The target is a type II toxin-antitoxin system death-on-curing family toxin from Eubacteriales.

Target sequence: MINLTLEEVLLLHEKLLNITDGLAGTRDLGLLESALYGVLQGFGNEEAYPTPEQRAARLAFSITQNHPFLDGNKRTAMLVMLMTLRLNQVQIRYSQQELIRLGFSVADGSLGYEGILNWINHHKLQGSDG

Starting nanobody, numbered sequentially along the chain: QVQLVESGGGLVQTGGSLRLSCAASGRTDSIKSMGWFRQAPGKEREFVSSIYLRLGITFYANSVKGRFTISRDNAKNTVYLQMNSLKAEDTAVYYCAARVSLTSLRPIPEAYDYWGQGTQVTVSS

Modelled complex:
Amino acid sequence: MINLTLEEVLLLHEKLLNITDGLAGTRDLGLLESALYGVLQGFGNEEAYPTPEQRAARLAFSITQNHPFLDGNKRTAMLVMLMTLRLNQVQIRYSQQELIRLGFSVADGSLGYEGILNWINHHKLQGSDG
Amino acid sequence: QVQLVESGGGLVQTGGSLRLSCAASGRTDSIKSMGWFRQAPGKEREFVSSIYLRLGITFYANSVKGRFTISRDNAKNTVYLQMNSLKAEDTAVYYCAARVSLTSLRPIPEAYDYWGQGTQVTVSS
């Protein structure tokens, strides 16, 4: 499983918002760290989020809900989700409108973690299972 | 220990194009980001462009957006700067730079650990 680092999420946020100081755009760095550490949680021999799809969905949910940035939390959450899937060779197909609606649905509370996970699984390409 | 060697500089007319190359050697596995700075006579070294090698994330100074493109060839440990629509104000010594840490995300020279010797780009009318 390939995971994004804290620094890499900050780079993605900077790229998305076209800024050059990611810490200037951060409201609370601890909330971002909490979201990233949350996907690594588990008890005994079981990880809470053992698949790339589950980790991507959890990251999208947590970044959106924790609101770690001054701006671009929804868009960063969606980009982190997409990059996590891509790094782990999970291919999905979606329209720009579908992605925007997903972001708003997570932000307004109408979709939680399971809804995001279902969205990912519904948009997977046939052959992405390798 | 990393060595950086730039190439591709030269004299070009306004509106022309040049492609700079920067080859890295030595402990290249430690490099997280590579980029370009430039320095005109009497001025401070300024950020031009960078690329985060693992994810291919690119950054550009506002003065070069839309005209310059940074790219990478990880197999050759080389980054390129394609410079199109060149202007007189692009005249400078261009330095390749590499960093092994992202503890500061600011695009400033102090964040970079290794530097090339520079290649001259001169844009004339």

None of these binders has been made or tested, and all structures and binding effects are computed predictions.

## Trial 1: positions 52 and 58

What does Tyr52Ala/Thr58Gln do in the nanobody's CDR2 loop?

Predicted binding is about unchanged, so the starting design remains the parent sequence. Tyr52 hydrogen-bonds to target Glu8 and packs against it and Leu11, whereas alanine only grazes Leu11. Gln58 keeps the backbone hydrogen bond to target Lys15 but loses threonine's additional one. New contacts may compensate: binder Leu55 reaches target Leu12 and Met83, and binder Ser101 hydrogen-bonds to target Glu7.

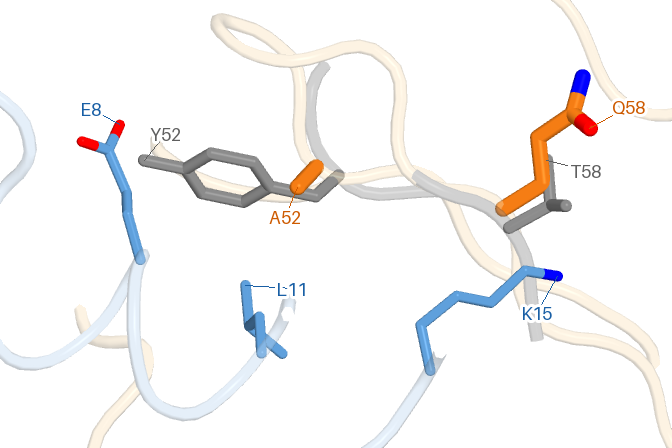
Tyr52Ala/Thr58Gln beside target Glu8, Leu11 and Lys15, with old side chains gray, new ones orange and target residues blue. The close-ups each come from a single predicted structure, whose polar contacts are dashed; the text follows the consensus of the predictions, so the two can differ.

## Trial 2: positions 57, 59 and 103

How does Ile57Leu/Phe59Ser/Thr103Leu fare?

It is predicted to weaken binding. In CDR2, Ser59 trades phenylalanine's packing on target Leu11, Glu14 and Lys15 for a hydrogen bond to Lys15. Leu57 adds contact with target Leu11, and Leu103 in CDR3 reaches target Glu7, but binder Pro107 leaves target Thr20. Losing the broad aromatic surface plausibly outweighs the gains, though no mutation is isolated.

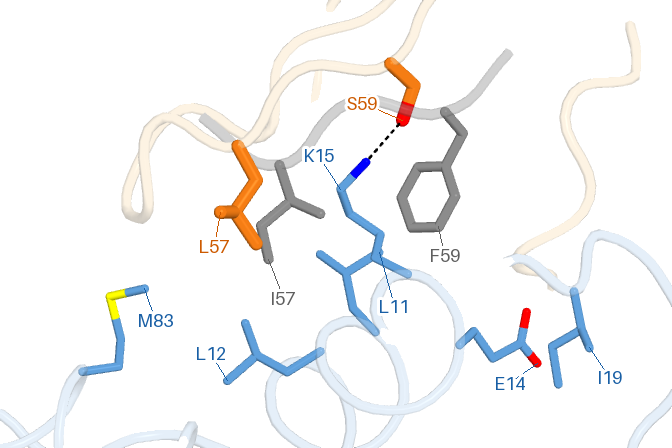
Ile57Leu/Phe59Ser near target Leu11, Leu12, Glu14 and Lys15.

## Trial 3: positions 54 and 55

What happens with Arg54Lys/Leu55Gly in CDR2?

Binding is predicted to weaken sharply, and the nanobody cannot be placed reliably. In the parent sequence, Arg54 forms a salt bridge with target Glu8 and hydrogen-bonds to the backbone of Asn3, while Leu55 rests on target Leu4, Glu8 and Leu87. Lysine keeps the charge but lacks arginine's forked hydrogen-bonding tip, and glycine has no side chain to pack. Either could be responsible.

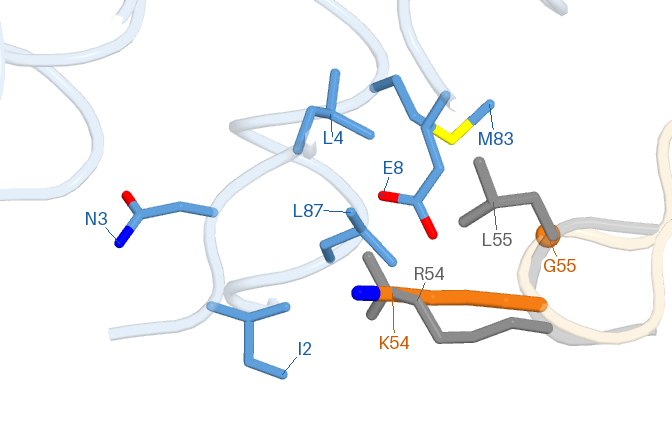
Arg54Lys/Leu55Gly laid onto the parent sequence's pose, near target Asn3, Leu4, Glu8 and Leu87.

## Trial 4: positions 52 and 55

And with Tyr52Phe/Leu55Gly?

This pair is predicted to weaken binding greatly, leaving the complex uncertain. Phenylalanine lacks the hydroxyl that bonds to target Glu8, but trial 1 tolerates losing that bond. The stronger suspect is glycine, which again removes the binder's cover over target Leu4 and Leu87.

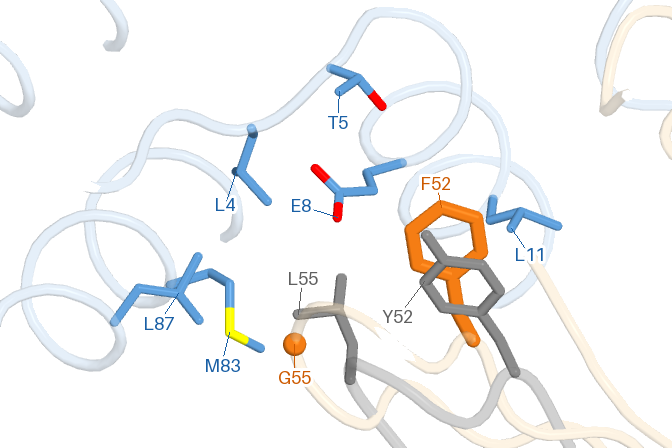
Tyr52Phe/Leu55Gly with target Leu4, Glu8, Leu11 and Leu87.

## Trial 5: positions 55, 102 and 105

What follows from Leu55Trp/Leu102Arg/Leu105Phe?

Much weaker binding is predicted, with no dependable arrangement of the partners. Tryptophan may be too bulky for the space beside target Leu4 and Leu87. In CDR3, Leu102 originally packs on target Glu7, and Leu105 on target Leu10, Leu11 and Glu14. Arginine could in principle pair with Glu7, but any benefit is hidden in this combination.

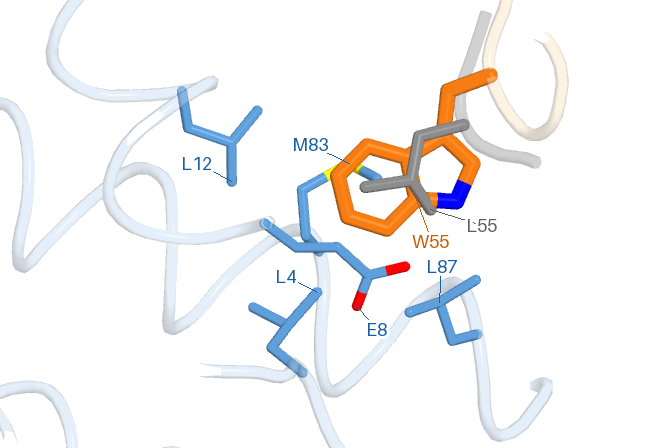
Leu55Trp among target Leu4, Glu8, Leu12, Met83 and Leu87.

## Trial 6: positions 55, 57 and 105

Where does Leu55Phe/Ile57Val/Leu105Thr lead?

It is predicted to weaken binding severely, and no trustworthy pose emerges. Position 55 again receives a rigid ring. Valine shortens the side chain lying on target Leu12 and Lys15, and threonine offers less nonpolar surface to target Leu10 and Leu11. Crowding and lost packing could both contribute.

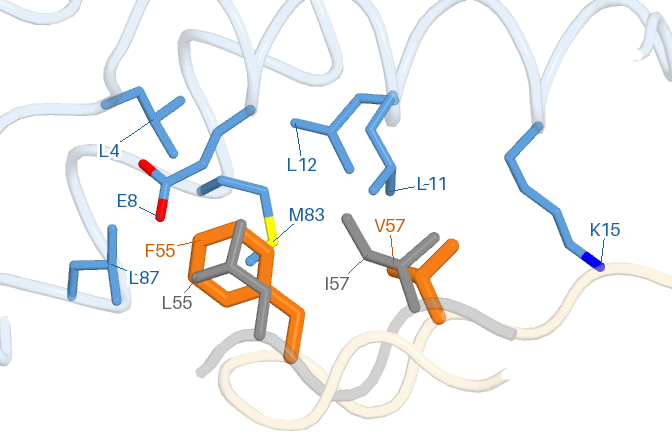
Leu55Phe/Ile57Val near target Leu4, Leu12, Lys15 and Leu87.

## Trial 7: positions 55 and 57

What is the effect of Leu55Ile/Ile57Met?

These mutations are predicted to weaken binding. Ile55 touches target Glu8 but loses Leu4 and Leu87, while Met57 adds target Leu11 to its contacts with Leu12 and Lys15. Isoleucine branches closer to the backbone than leucine, which may limit its reach in this setting.

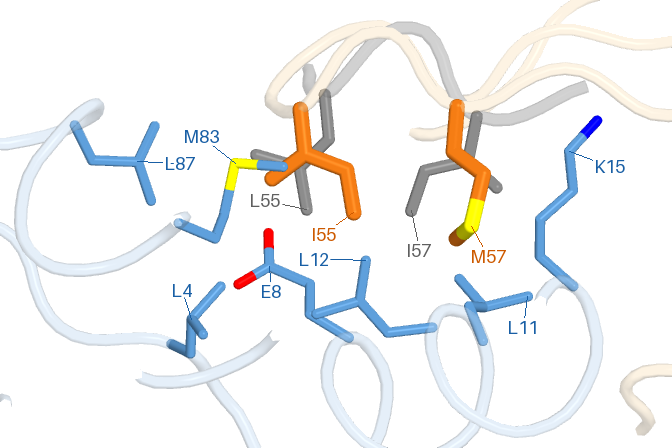
Leu55Ile/Ile57Met with target Leu4, Glu8, Leu11, Leu12, Lys15 and Leu87.

## Trial 8: positions 52, 103 and 106

How does the design respond to Tyr52Phe/Thr103Ile/Arg106Tyr?

Predicted binding weakens markedly, and the binder's position becomes unclear. Phe52 may leave a ring against target Glu8 without a hydroxyl to satisfy the carboxylate. Tyr106 removes a positive charge beside target Asp21, while Thr103 has no steady contact to lose. The cause remains unresolved.

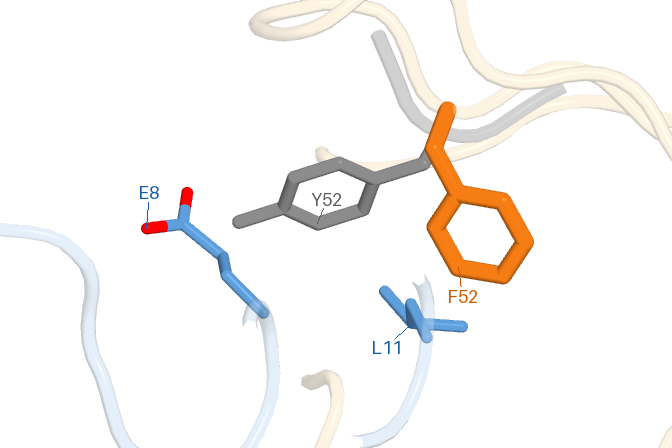
Tyr52Phe beside target Glu8 and Leu11.

## Trial 9: positions 58 and 107

What comes of Thr58Gln/Pro107Thr?

The pair is predicted to strengthen binding and becomes the parent sequence. Gln58 retains the backbone hydrogen bond to target Lys15, and Thr107 packs on target Thr20 as proline does. The larger changes are nearby in CDR3: Arg106 gains a salt bridge with target Glu14 and a hydrogen bond to the backbone of Ile19, while Leu105 moves from target Leu11 and Glu14 to Asp21. Removing proline's constraint may let the loop settle differently, though neither mutation is tried alone.

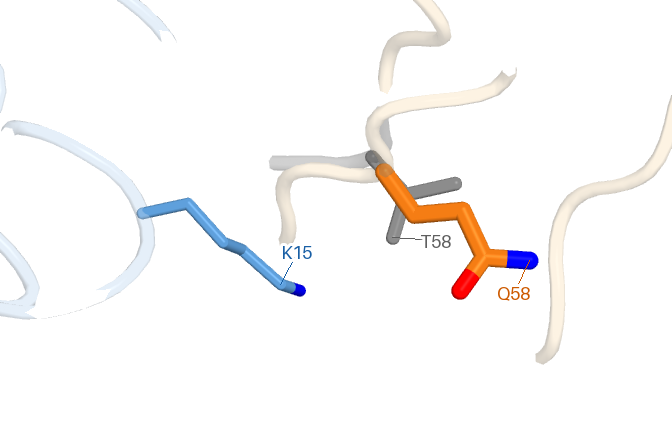
Thr58Gln beside target Lys15.

## Trial 10: positions 58, 102 and 105

What does Gln58Asn/Leu102Ile/Leu105Gln change?

Predicted binding stays about level, and the parent sequence is kept. Asn58 adds a hydrogen bond to target Lys15, and Ile102 preserves packing on target Glu7 and Leu11. Gln105 leaves target Asp21 to hydrogen-bond with and rest on Thr20, and binder Thr103 reaches target Glu7. The new hydrogen bonds may merely replace bonds to water.

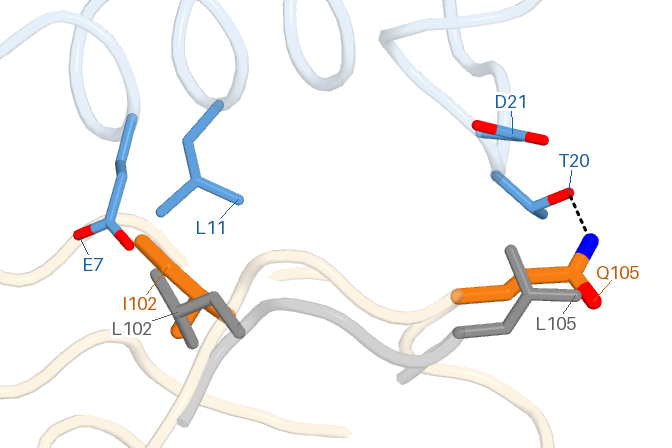
Leu102Ile/Leu105Gln near target Glu7, Leu11, Thr20 and Asp21.

## Trial 11: positions 52, 57 and 102

What results from Tyr52Trp/Ile57Phe/Leu102Phe?

A steep weakening of binding is predicted, without a credible bound structure. The original residues all lie against the target helix running through Glu7, Glu8, Leu11, Leu12 and Lys15. Enlarging them together may prevent the loops from approaching it closely.

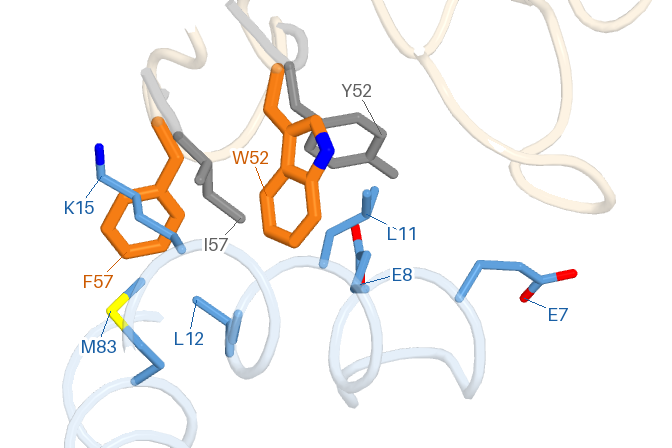
Tyr52Trp/Ile57Phe along target Glu8, Leu11, Leu12 and Lys15.

## Trial 12: positions 54, 55 and 102

How does Arg54Met/Leu55Thr/Leu102Val turn out?

It is predicted to weaken binding substantially, and the placement is unreliable. Methionine cannot reproduce arginine's bonds to target Glu8 and Asn3. Threonine brings a short, polar side chain toward target Leu4 and Leu87, and valine has less reach toward target Glu7 and Leu11. These likely costs cannot be separated.

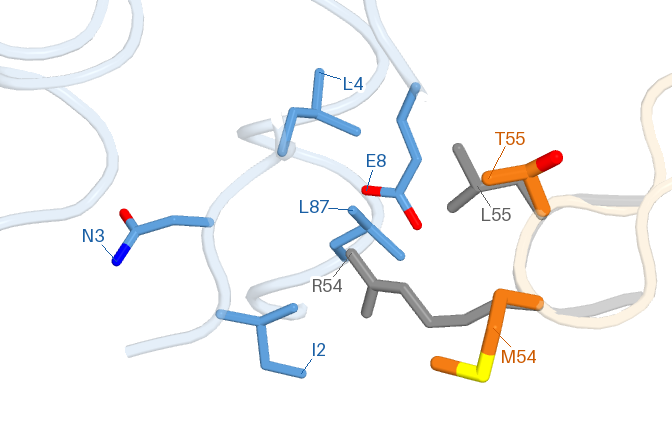
Arg54Met/Leu55Thr laid onto the parent sequence's pose, near target Asn3, Leu4, Glu8 and Leu87.

## Trial 13: positions 52, 55 and 105

What does Tyr52Pro/Leu55Ile/Leu105Lys bring?

Binding is predicted to strengthen, and this variant becomes the parent sequence. Pro52 gives up target Glu8 but still packs on Leu11. Ile55 keeps target Glu8 and exchanges Leu4 and Leu87 for Leu12 and Met83. Lys105 only brushes target Thr20 and Asp21. Binder Thr103 gains contact with target Glu7, while binder Lys32 loses a salt bridge to it.

Ile55 makes neither new contact in trial 7, where Tyr52 is present, yet Leu55 makes both alongside Ala52 in trial 1. A small residue at 52 may therefore give position 55 access to this hydrophobic patch.

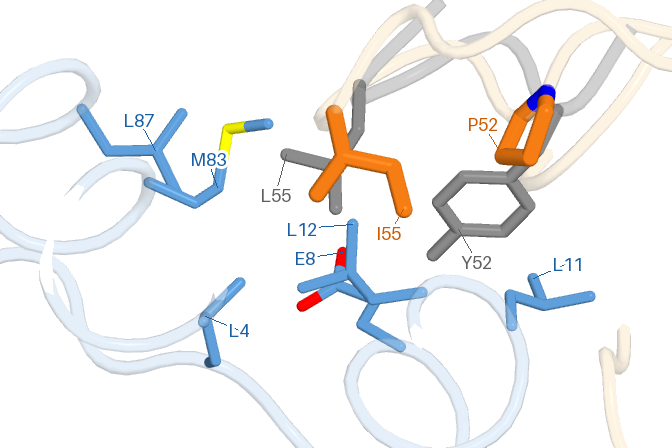
Tyr52Pro/Leu55Ile with target Glu8, Leu11, Leu12 and Met83.

## Trial 14: positions 54, 102 and 105

What happens after Arg54Asn/Leu102Phe/Lys105Val?

This combination is predicted to weaken binding considerably. Asn54 hydrogen-bonds to target Glu8 and packs on it and Leu87, but the salt bridge and the bond to target Asn3 disappear. Phe102 retains target Glu7 and Leu11, Val105 rests on target Asp21, and binder Thr103 loses target Glu7. Arginine's lost bonds are the likeliest explanation, although the other mutations may contribute.

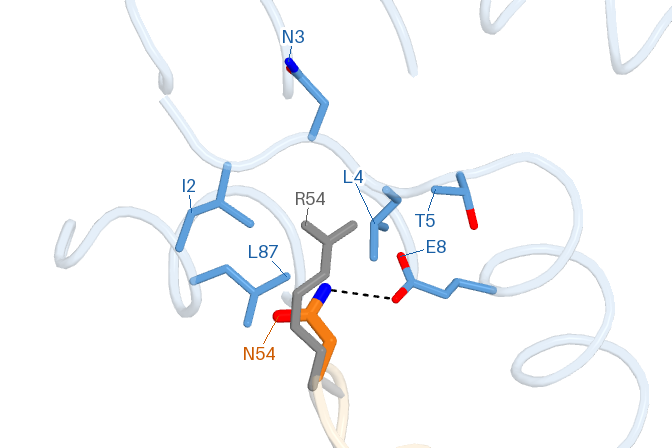
Arg54Asn near target Asn3, Glu8 and Leu87.

## Trial 15: positions 55, 57 and 105

What about Ile55Gly/Ile57Pro/Lys105Leu?

Far weaker binding is predicted, and the complex is poorly defined. Glycine removes the side chain covering target Leu12 and Met83. Proline may distort CDR2 where Ile57 meets target Leu11, Leu12 and Lys15. Leucine at 105 is tolerated in earlier parent sequences, so suspicion falls mainly on CDR2.

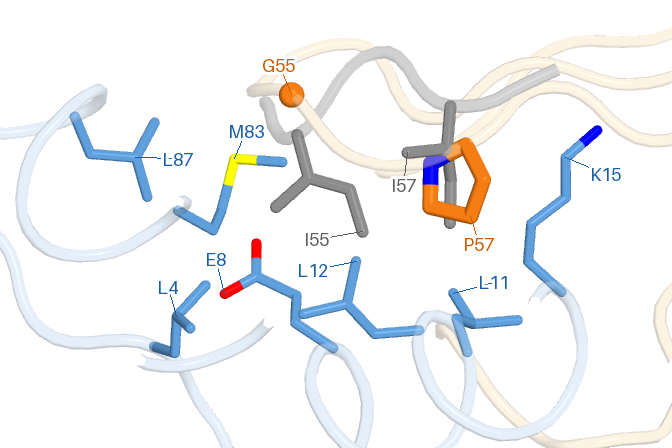
Ile55Gly/Ile57Pro laid onto the parent sequence's pose, near target Leu11, Leu12, Lys15 and Met83.

## The resulting design

The best design comes from trial 13 and carries Tyr52Pro/Leu55Ile/Thr58Gln/Leu105Lys/Pro107Thr. It is predicted to bind far more strongly than the starting nanobody, with a confidently modelled interface.

Final sequence: QVQLVESGGGLVQTGGSLRLSCAASGRTDSIKSMGWFRQAPGKEREFVSSIPLRIGIQFYANSVKGRFTISRDNAKNTVYLQMNSLKAEDTAVYYCAARVSLTSKRTIPEAYDYWGQGTQVTVSS

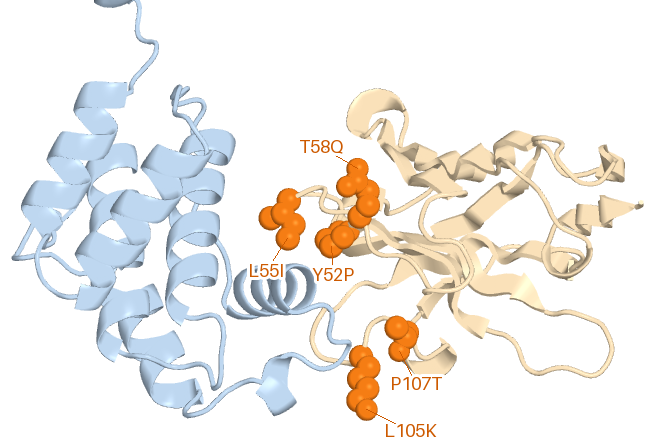
The final complex, with the target pale blue, the binder pale orange and side chains that differ from the start as orange spheres.

## What this target wants

The predictions favor nonpolar packing along the target's Glu7 to Lys15 helix, flanked by charged contacts. Binder Ile55, Ile57, Phe59 and Leu102 supply much of that packing, with a compact residue at 52 apparently helping position 55 reach target Leu12 and Met83. Binder Arg54 pairs with target Glu8, and Arg106 with target Glu14, each also bonding to target backbone. The binder's position 58 holds target Lys15 through a backbone bond, framework Lys65 bonds to target Asn18, and Thr107 rests on target Thr20. Position 105 appears more permissive. Framework Arg72 lies near target Arg86, a possible repulsion that no trial explores.

The predictions disfavor replacing Arg54, Arg106 or Phe59, putting glycine, threonine or an aromatic ring at 55, and using phenylalanine or tryptophan at 52. Because every trial combines mutations, these preferences are inferred from patterns, and a side chain's fit can depend on its neighbors.